Interviewer: What chemical problem does this site pose for a binder?

Designer: It mixes charge with grease. The target, a bacterial DUF433 domain-containing protein, presents many arginines, some aspartates and patches of hydrophobic side chains. A binder has to cover nonpolar surface while leaving the charged groups either paired or in water. Every structure and outcome discussed here is a computed prediction, plausible but untested by experiment.

Interviewer: The target sequence is: MPLPIQADLPPLCESQDGVVRIAGTRIPLERVVRAFCAGATPEQIAQDFDVLSLEVVYAVINYYLHHRQEVDAYLATADEEAAERKAISQERFDPTGVRARLLAKRDGA

The starting design, a minibinder of 72 residues, is: GNYDEKEFEEAADFMFEIGFEIYEKYGKSAKFSEVKRYSILDKAERELIKKFPDLDDVNVDYLSDELYEVLQ

Each step is compared with the parent, the best design so far. What happens with V70W?

Designer: V70, in the binder's helix 4, rests against target L102 and L103, and its backbone hydrogen-bonds to target R106. Tryptophan gives a predicted loss. The binder can no longer be placed reliably, so there are no new contacts to describe. The indole may be too large for the space valine occupies.

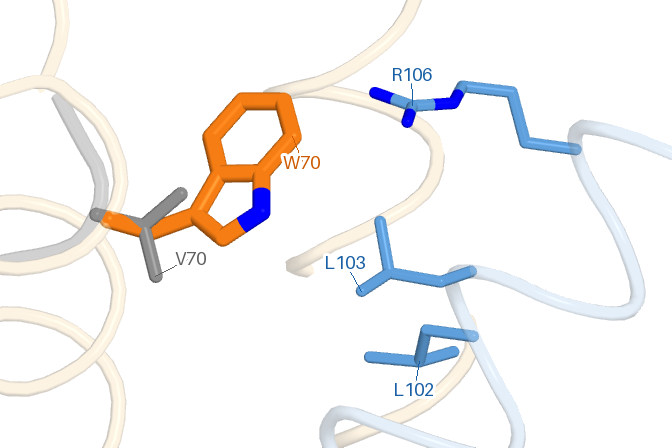
V70W beside target L102, L103 and R106, with the old side chain in gray, the new one in orange and target residues in blue. Each close-up shows one of several predicted models, with close polar atoms joined by dashes; only those that persist from model to model count as bonds in the text.

Interviewer: How about F16Y, in helix 1?

Designer: The binder's F16 lies against target V98 and L102. The replacement is a predicted loss, and the arrangement of the complex becomes uncertain. Tyrosine adds only a hydroxyl, which may be costly to bury among nonpolar neighbors that cannot hydrogen-bond to it.

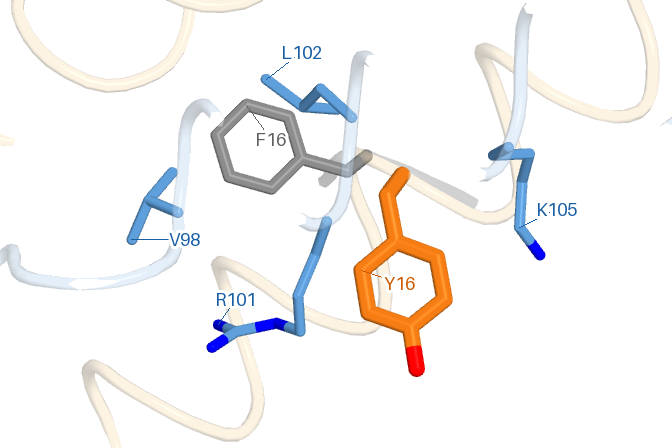
F16Y with target V98, R101, L102 and K105.

Interviewer: What does L41S do in helix 3?

Designer: Binder L41 leans on target R31. Serine brings a predicted loss, with no dependable bound structure. Arginine has a hydrocarbon stalk below its charged tip, and leucine probably covers it in a way that a small polar residue cannot.

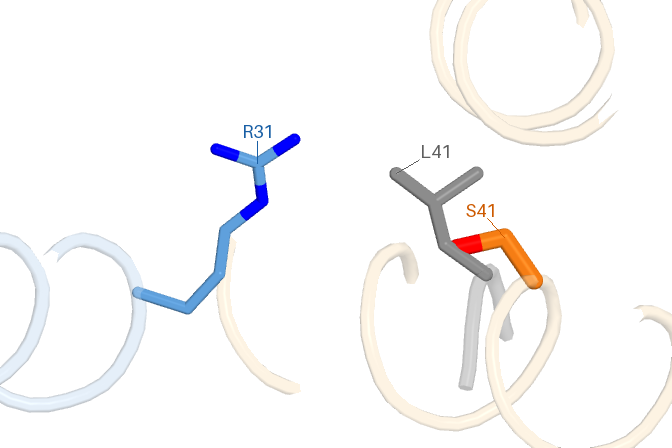
L41S next to target R31.

Interviewer: And E5M together with D57R?

Designer: Binder E5 only grazes target R92 and F93. Binder D57 forms a salt bridge with target R26, though it also sits near the target's acidic D17. The predicted loss is large, and the new contacts are unresolved. Putting a positive charge against R26 is a plausible cause, but the two replacements cannot be judged separately.

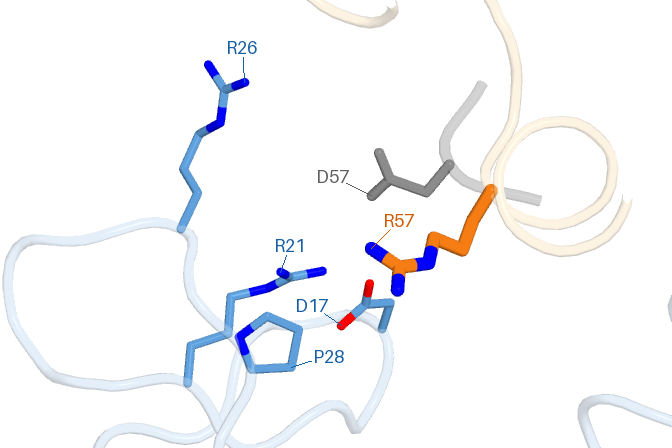
D57R among target D17, R21, R26 and P28.

Interviewer: What comes of E45Y?

Designer: E45, in the binder's helix 3, makes salt bridges with target R26 and R31. Tyrosine leads to a predicted loss and leaves the binder's placement in doubt. Presumably a neutral ring cannot stand in for a carboxylate between these arginines.

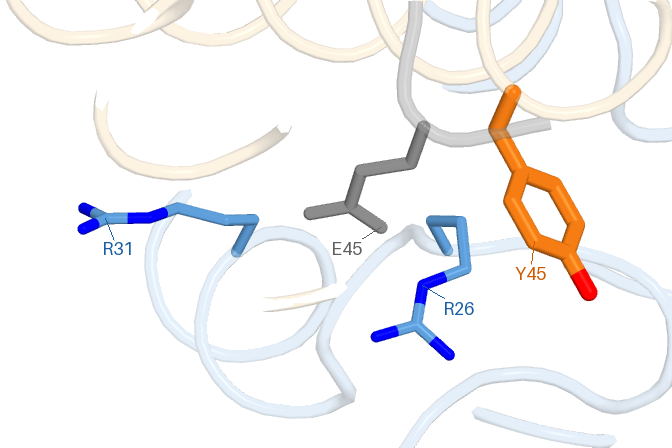
E45Y with target R26 and R31.

Interviewer: What about Y38F, on the same helix?

Designer: Binder Y38 sits against target R31, R34 and F49. This is a predicted gain, and the variant becomes the parent. Phenylalanine keeps those neighbors and adds target A35, while binder V35 loses touch with target D48. The ring seems to be what this spot needs, and it is probably easier to bury without the hydroxyl.

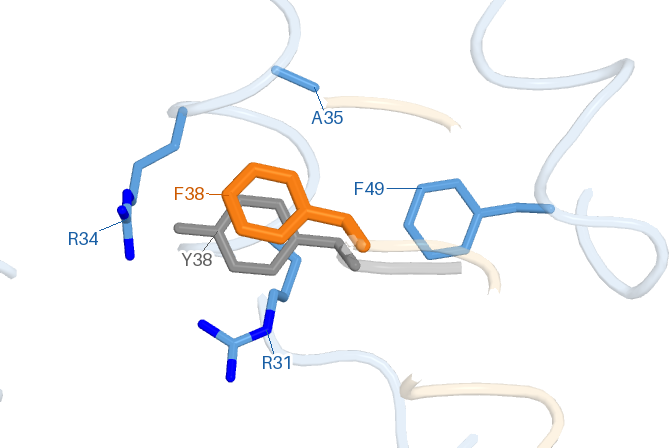
Y38F with target R31, R34, A35 and F49.

Interviewer: How does D13Y with S39W fare?

Designer: Binder D13 pairs with the charge of target R101, and binder S39 fits against target D48 and F49. Together the replacements cause a large predicted loss, and no trustworthy complex emerges. Removing the salt bridge, forcing tryptophan into a serine's space, or both could be responsible.

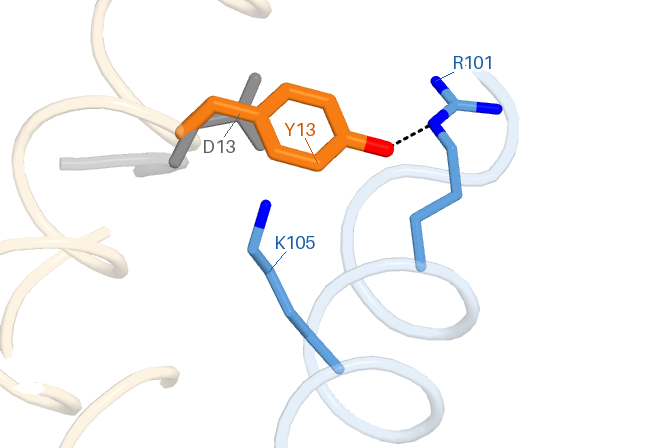
D13Y near target R101 and K105.

Interviewer: What does F16Y do now that the parent carries Y38F?

Designer: In this parent, F16 contacts target L102 and K105. Once more the result is a predicted loss without a settled binding geometry. The same outcome in both backgrounds suggests that the hydroxyl itself is unwelcome here.

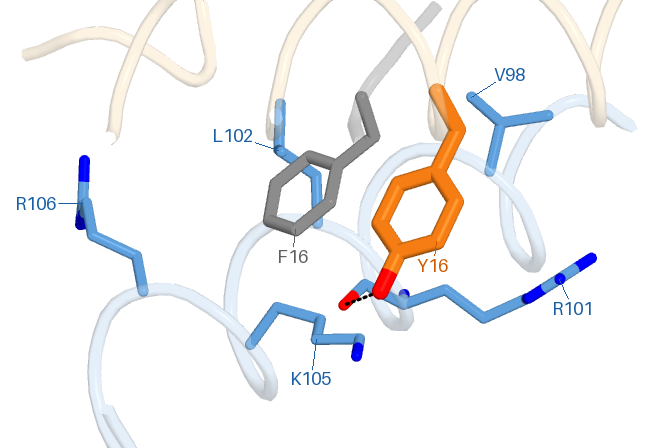
F16Y with target V98, R101, L102, K105 and R106.

Interviewer: Take I49V with N59D. What changes?

Designer: Binder I49 touches target R26, and binder N59 hydrogen-bonds to target S89. The pair yields a predicted gain, and both are carried forward. V49 has no consistent contact with the target, while D59 keeps the hydrogen bond and adds a salt bridge to target R92.

Elsewhere, binder Y3, V58 and D61 settle against target R92, I88 and R85, respectively. Binder Y62 leaves target Q90, and binder E66 loses its bridge to target K86. The new charge pair is an attractive explanation, since aspartate keeps nearly the shape of asparagine, but neither replacement is seen alone.

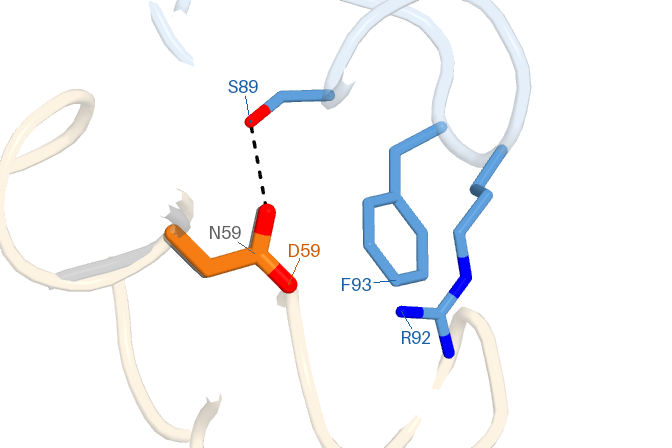
N59D with target S89, R92 and F93.

Interviewer: And F16K?

Designer: The binder's ring now lies against target L102, K105 and R106. Lysine comes out as a predicted loss. It touches target R101, L102 and K105, but brings its positive charge close to R101. Binder Y3 also gains a hydrogen bond to target R92, and binder F20 meets target K105. Repulsion probably contributes, and together with tyrosine the result suggests that this position prefers a wholly nonpolar side chain.

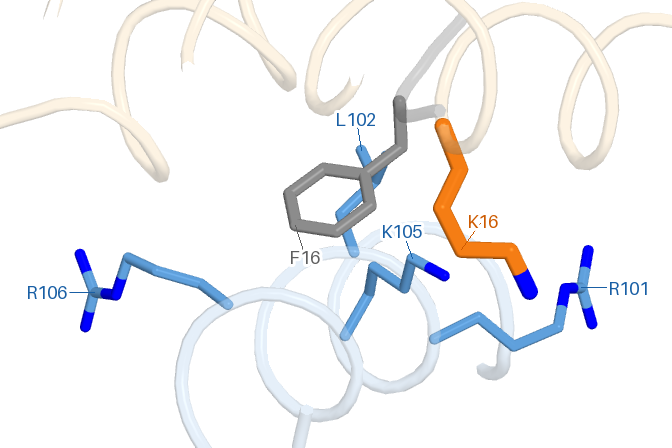
F16K among target R101, L102, K105 and R106.

Interviewer: What happens with V49M and D57M?

Designer: Binder V49 has no regular partner, and binder D57 bridges to target R26. A predicted loss follows. Both methionines lie against R26, but binder E45 and D61 also lose their salt bridges to it, and binder V58 parts from target I88. Binder Y62 and E66 regain target Q90 and K86. My inference is that nonpolar contact is a poor substitute for the acids around R26, though each replacement's share is unknown.

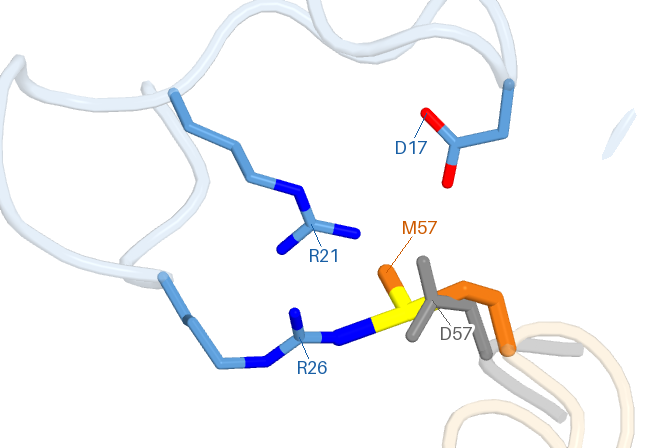
D57M with target D17, R21 and R26.

Interviewer: How does K36Y compare with the parent?

Designer: K36, in the binder's helix 3, forms a salt bridge with target D48. Replacing it produces a predicted loss. Tyrosine only brushes D48, so it apparently gives up the attraction and offers little in return.

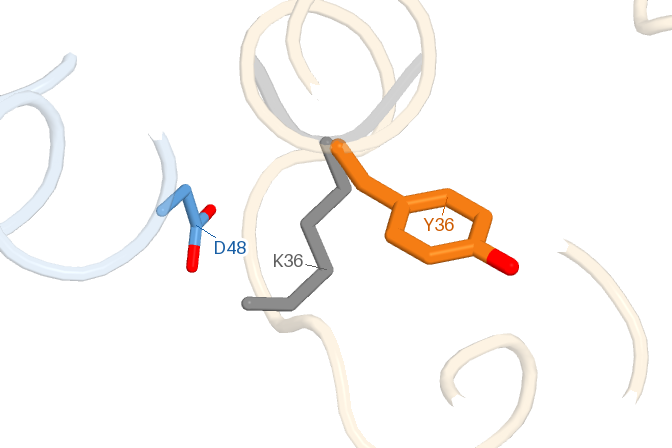
K36Y beside target D48.

Interviewer: And K36E at the same position?

Designer: The parent still has its lysine paired with target D48. Here the predicted loss is large. Glutamate hardly reaches D48, and binder S39 loses contact with target F49. The order of positive, then neutral, then negative fits an electrostatic preference near that aspartate.

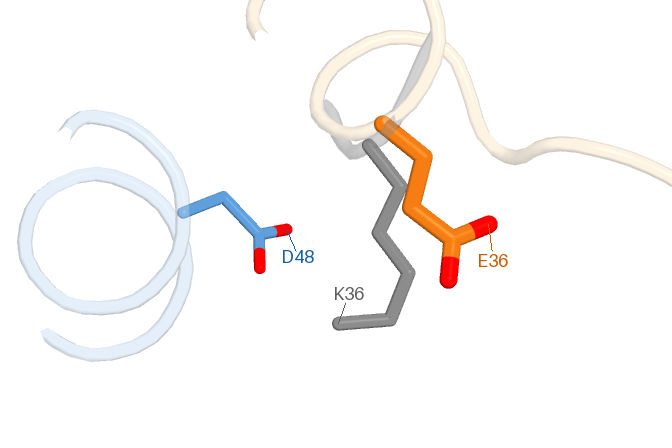
K36E beside target D48.

Interviewer: What about V35L with S39A?

Designer: Binder V35 nestles against target A35, A40, I45 and F49, and binder S39 against target D48 and F49. The step is a predicted gain and supplies the new parent. L35 touches target A35, Q44, I45, D48 and F49, while binder A39 keeps only D48. The bridge from binder E66 to target K86 returns. Leucine may fill the patch better, and alanine generally favors a helix, but the credit belongs to the pair.

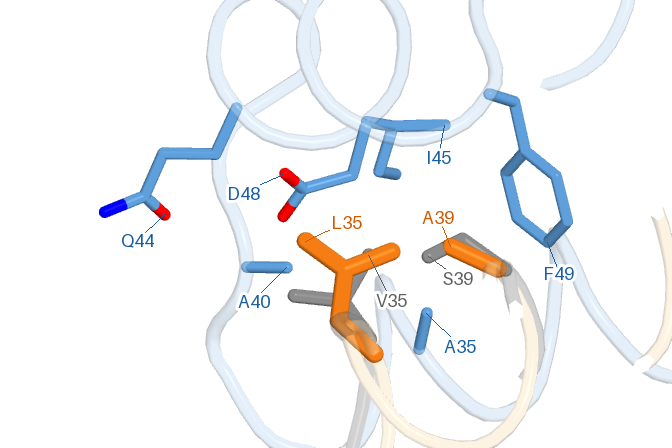
V35L and S39A with target A35, A40, Q44, I45, D48 and F49.

Interviewer: What does G1S do?

Designer: G1, at the binder's amino terminus, makes only glancing contact with target R92. The prediction is essentially unchanged, so the parent keeps glycine. Both the new serine and binder Y3 hydrogen-bond to R92. Such bonds near a chain end may do little more than replace bonds to water.

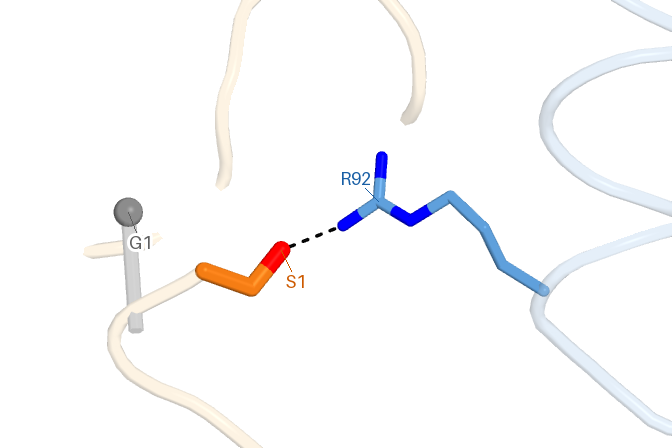
G1S near target R92.

Interviewer: And E34L?

Designer: In this parent, E34 forms a salt bridge with target R34. Leucine delivers a predicted gain and is kept. It lies against R34, while binder K36 loses its bridge to target D48. The contacts alone do not explain an improvement, although leucine may shield the arginine's stalk and extend the nonpolar face around binder L35 and F38.

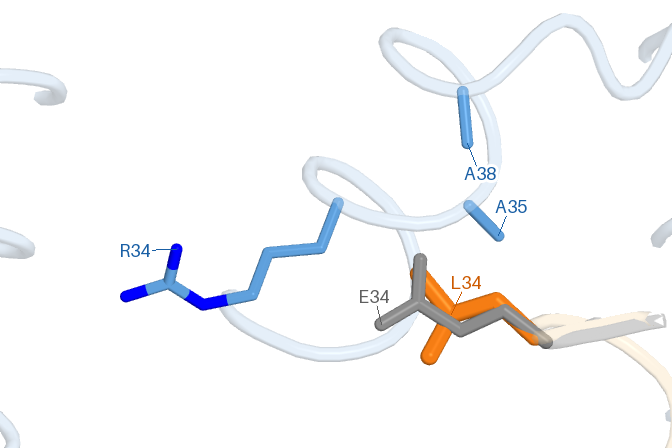
E34L with target R34, A35 and A38.

Interviewer: Which design comes out best overall?

Designer: The one carrying E34L, V35L, Y38F, S39A, I49V and N59D. It shows a large predicted gain over the start, and its interface is modelled with confidence.

Its sequence is: GNYDEKEFEEAADFMFEIGFEIYEKYGKSAKFSLLKRFAILDKAERELVKKFPDLDDVDVDYLSDELYEVLQ

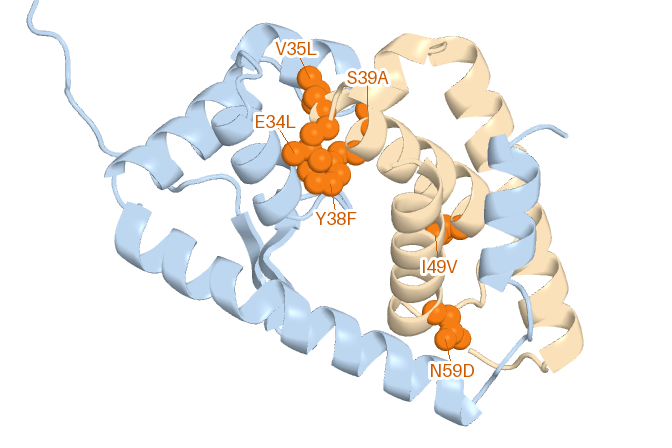
The whole final complex, with the target in pale blue, the binder in pale orange and side chains that differ from the start as orange spheres.

Interviewer: So what does this target want from a binder?

Designer: The predictions favor a nonpolar face on helix 3. Binder L35 and F38 cover the patch around target F49, binder L34 and L41 lie along target R34 and R31, and binder position 39 stays small. On the other helices, binder F8, A12, F16 and V70 cover target F93, V98, L102 and L103.

Around those patches, they favor acids facing arginines. Binder E45, D57 and D61 surround target R26, binder D59 meets target R92, and binder D13 meets target R101. Near target D48, lysine at binder position 36 fares better than tyrosine or glutamate, although its salt bridge is absent from the best design.

They disfavor a hydroxyl on the rings at binder positions 16 and 38, a positive charge at 16, a small polar residue at 41, great bulk at 70, an acid at 36, and stripping acids from around target R26. Each target arginine needs its own reading: R26 appears to want its charge matched, whereas R34 is predicted to do better with a nonpolar neighbor.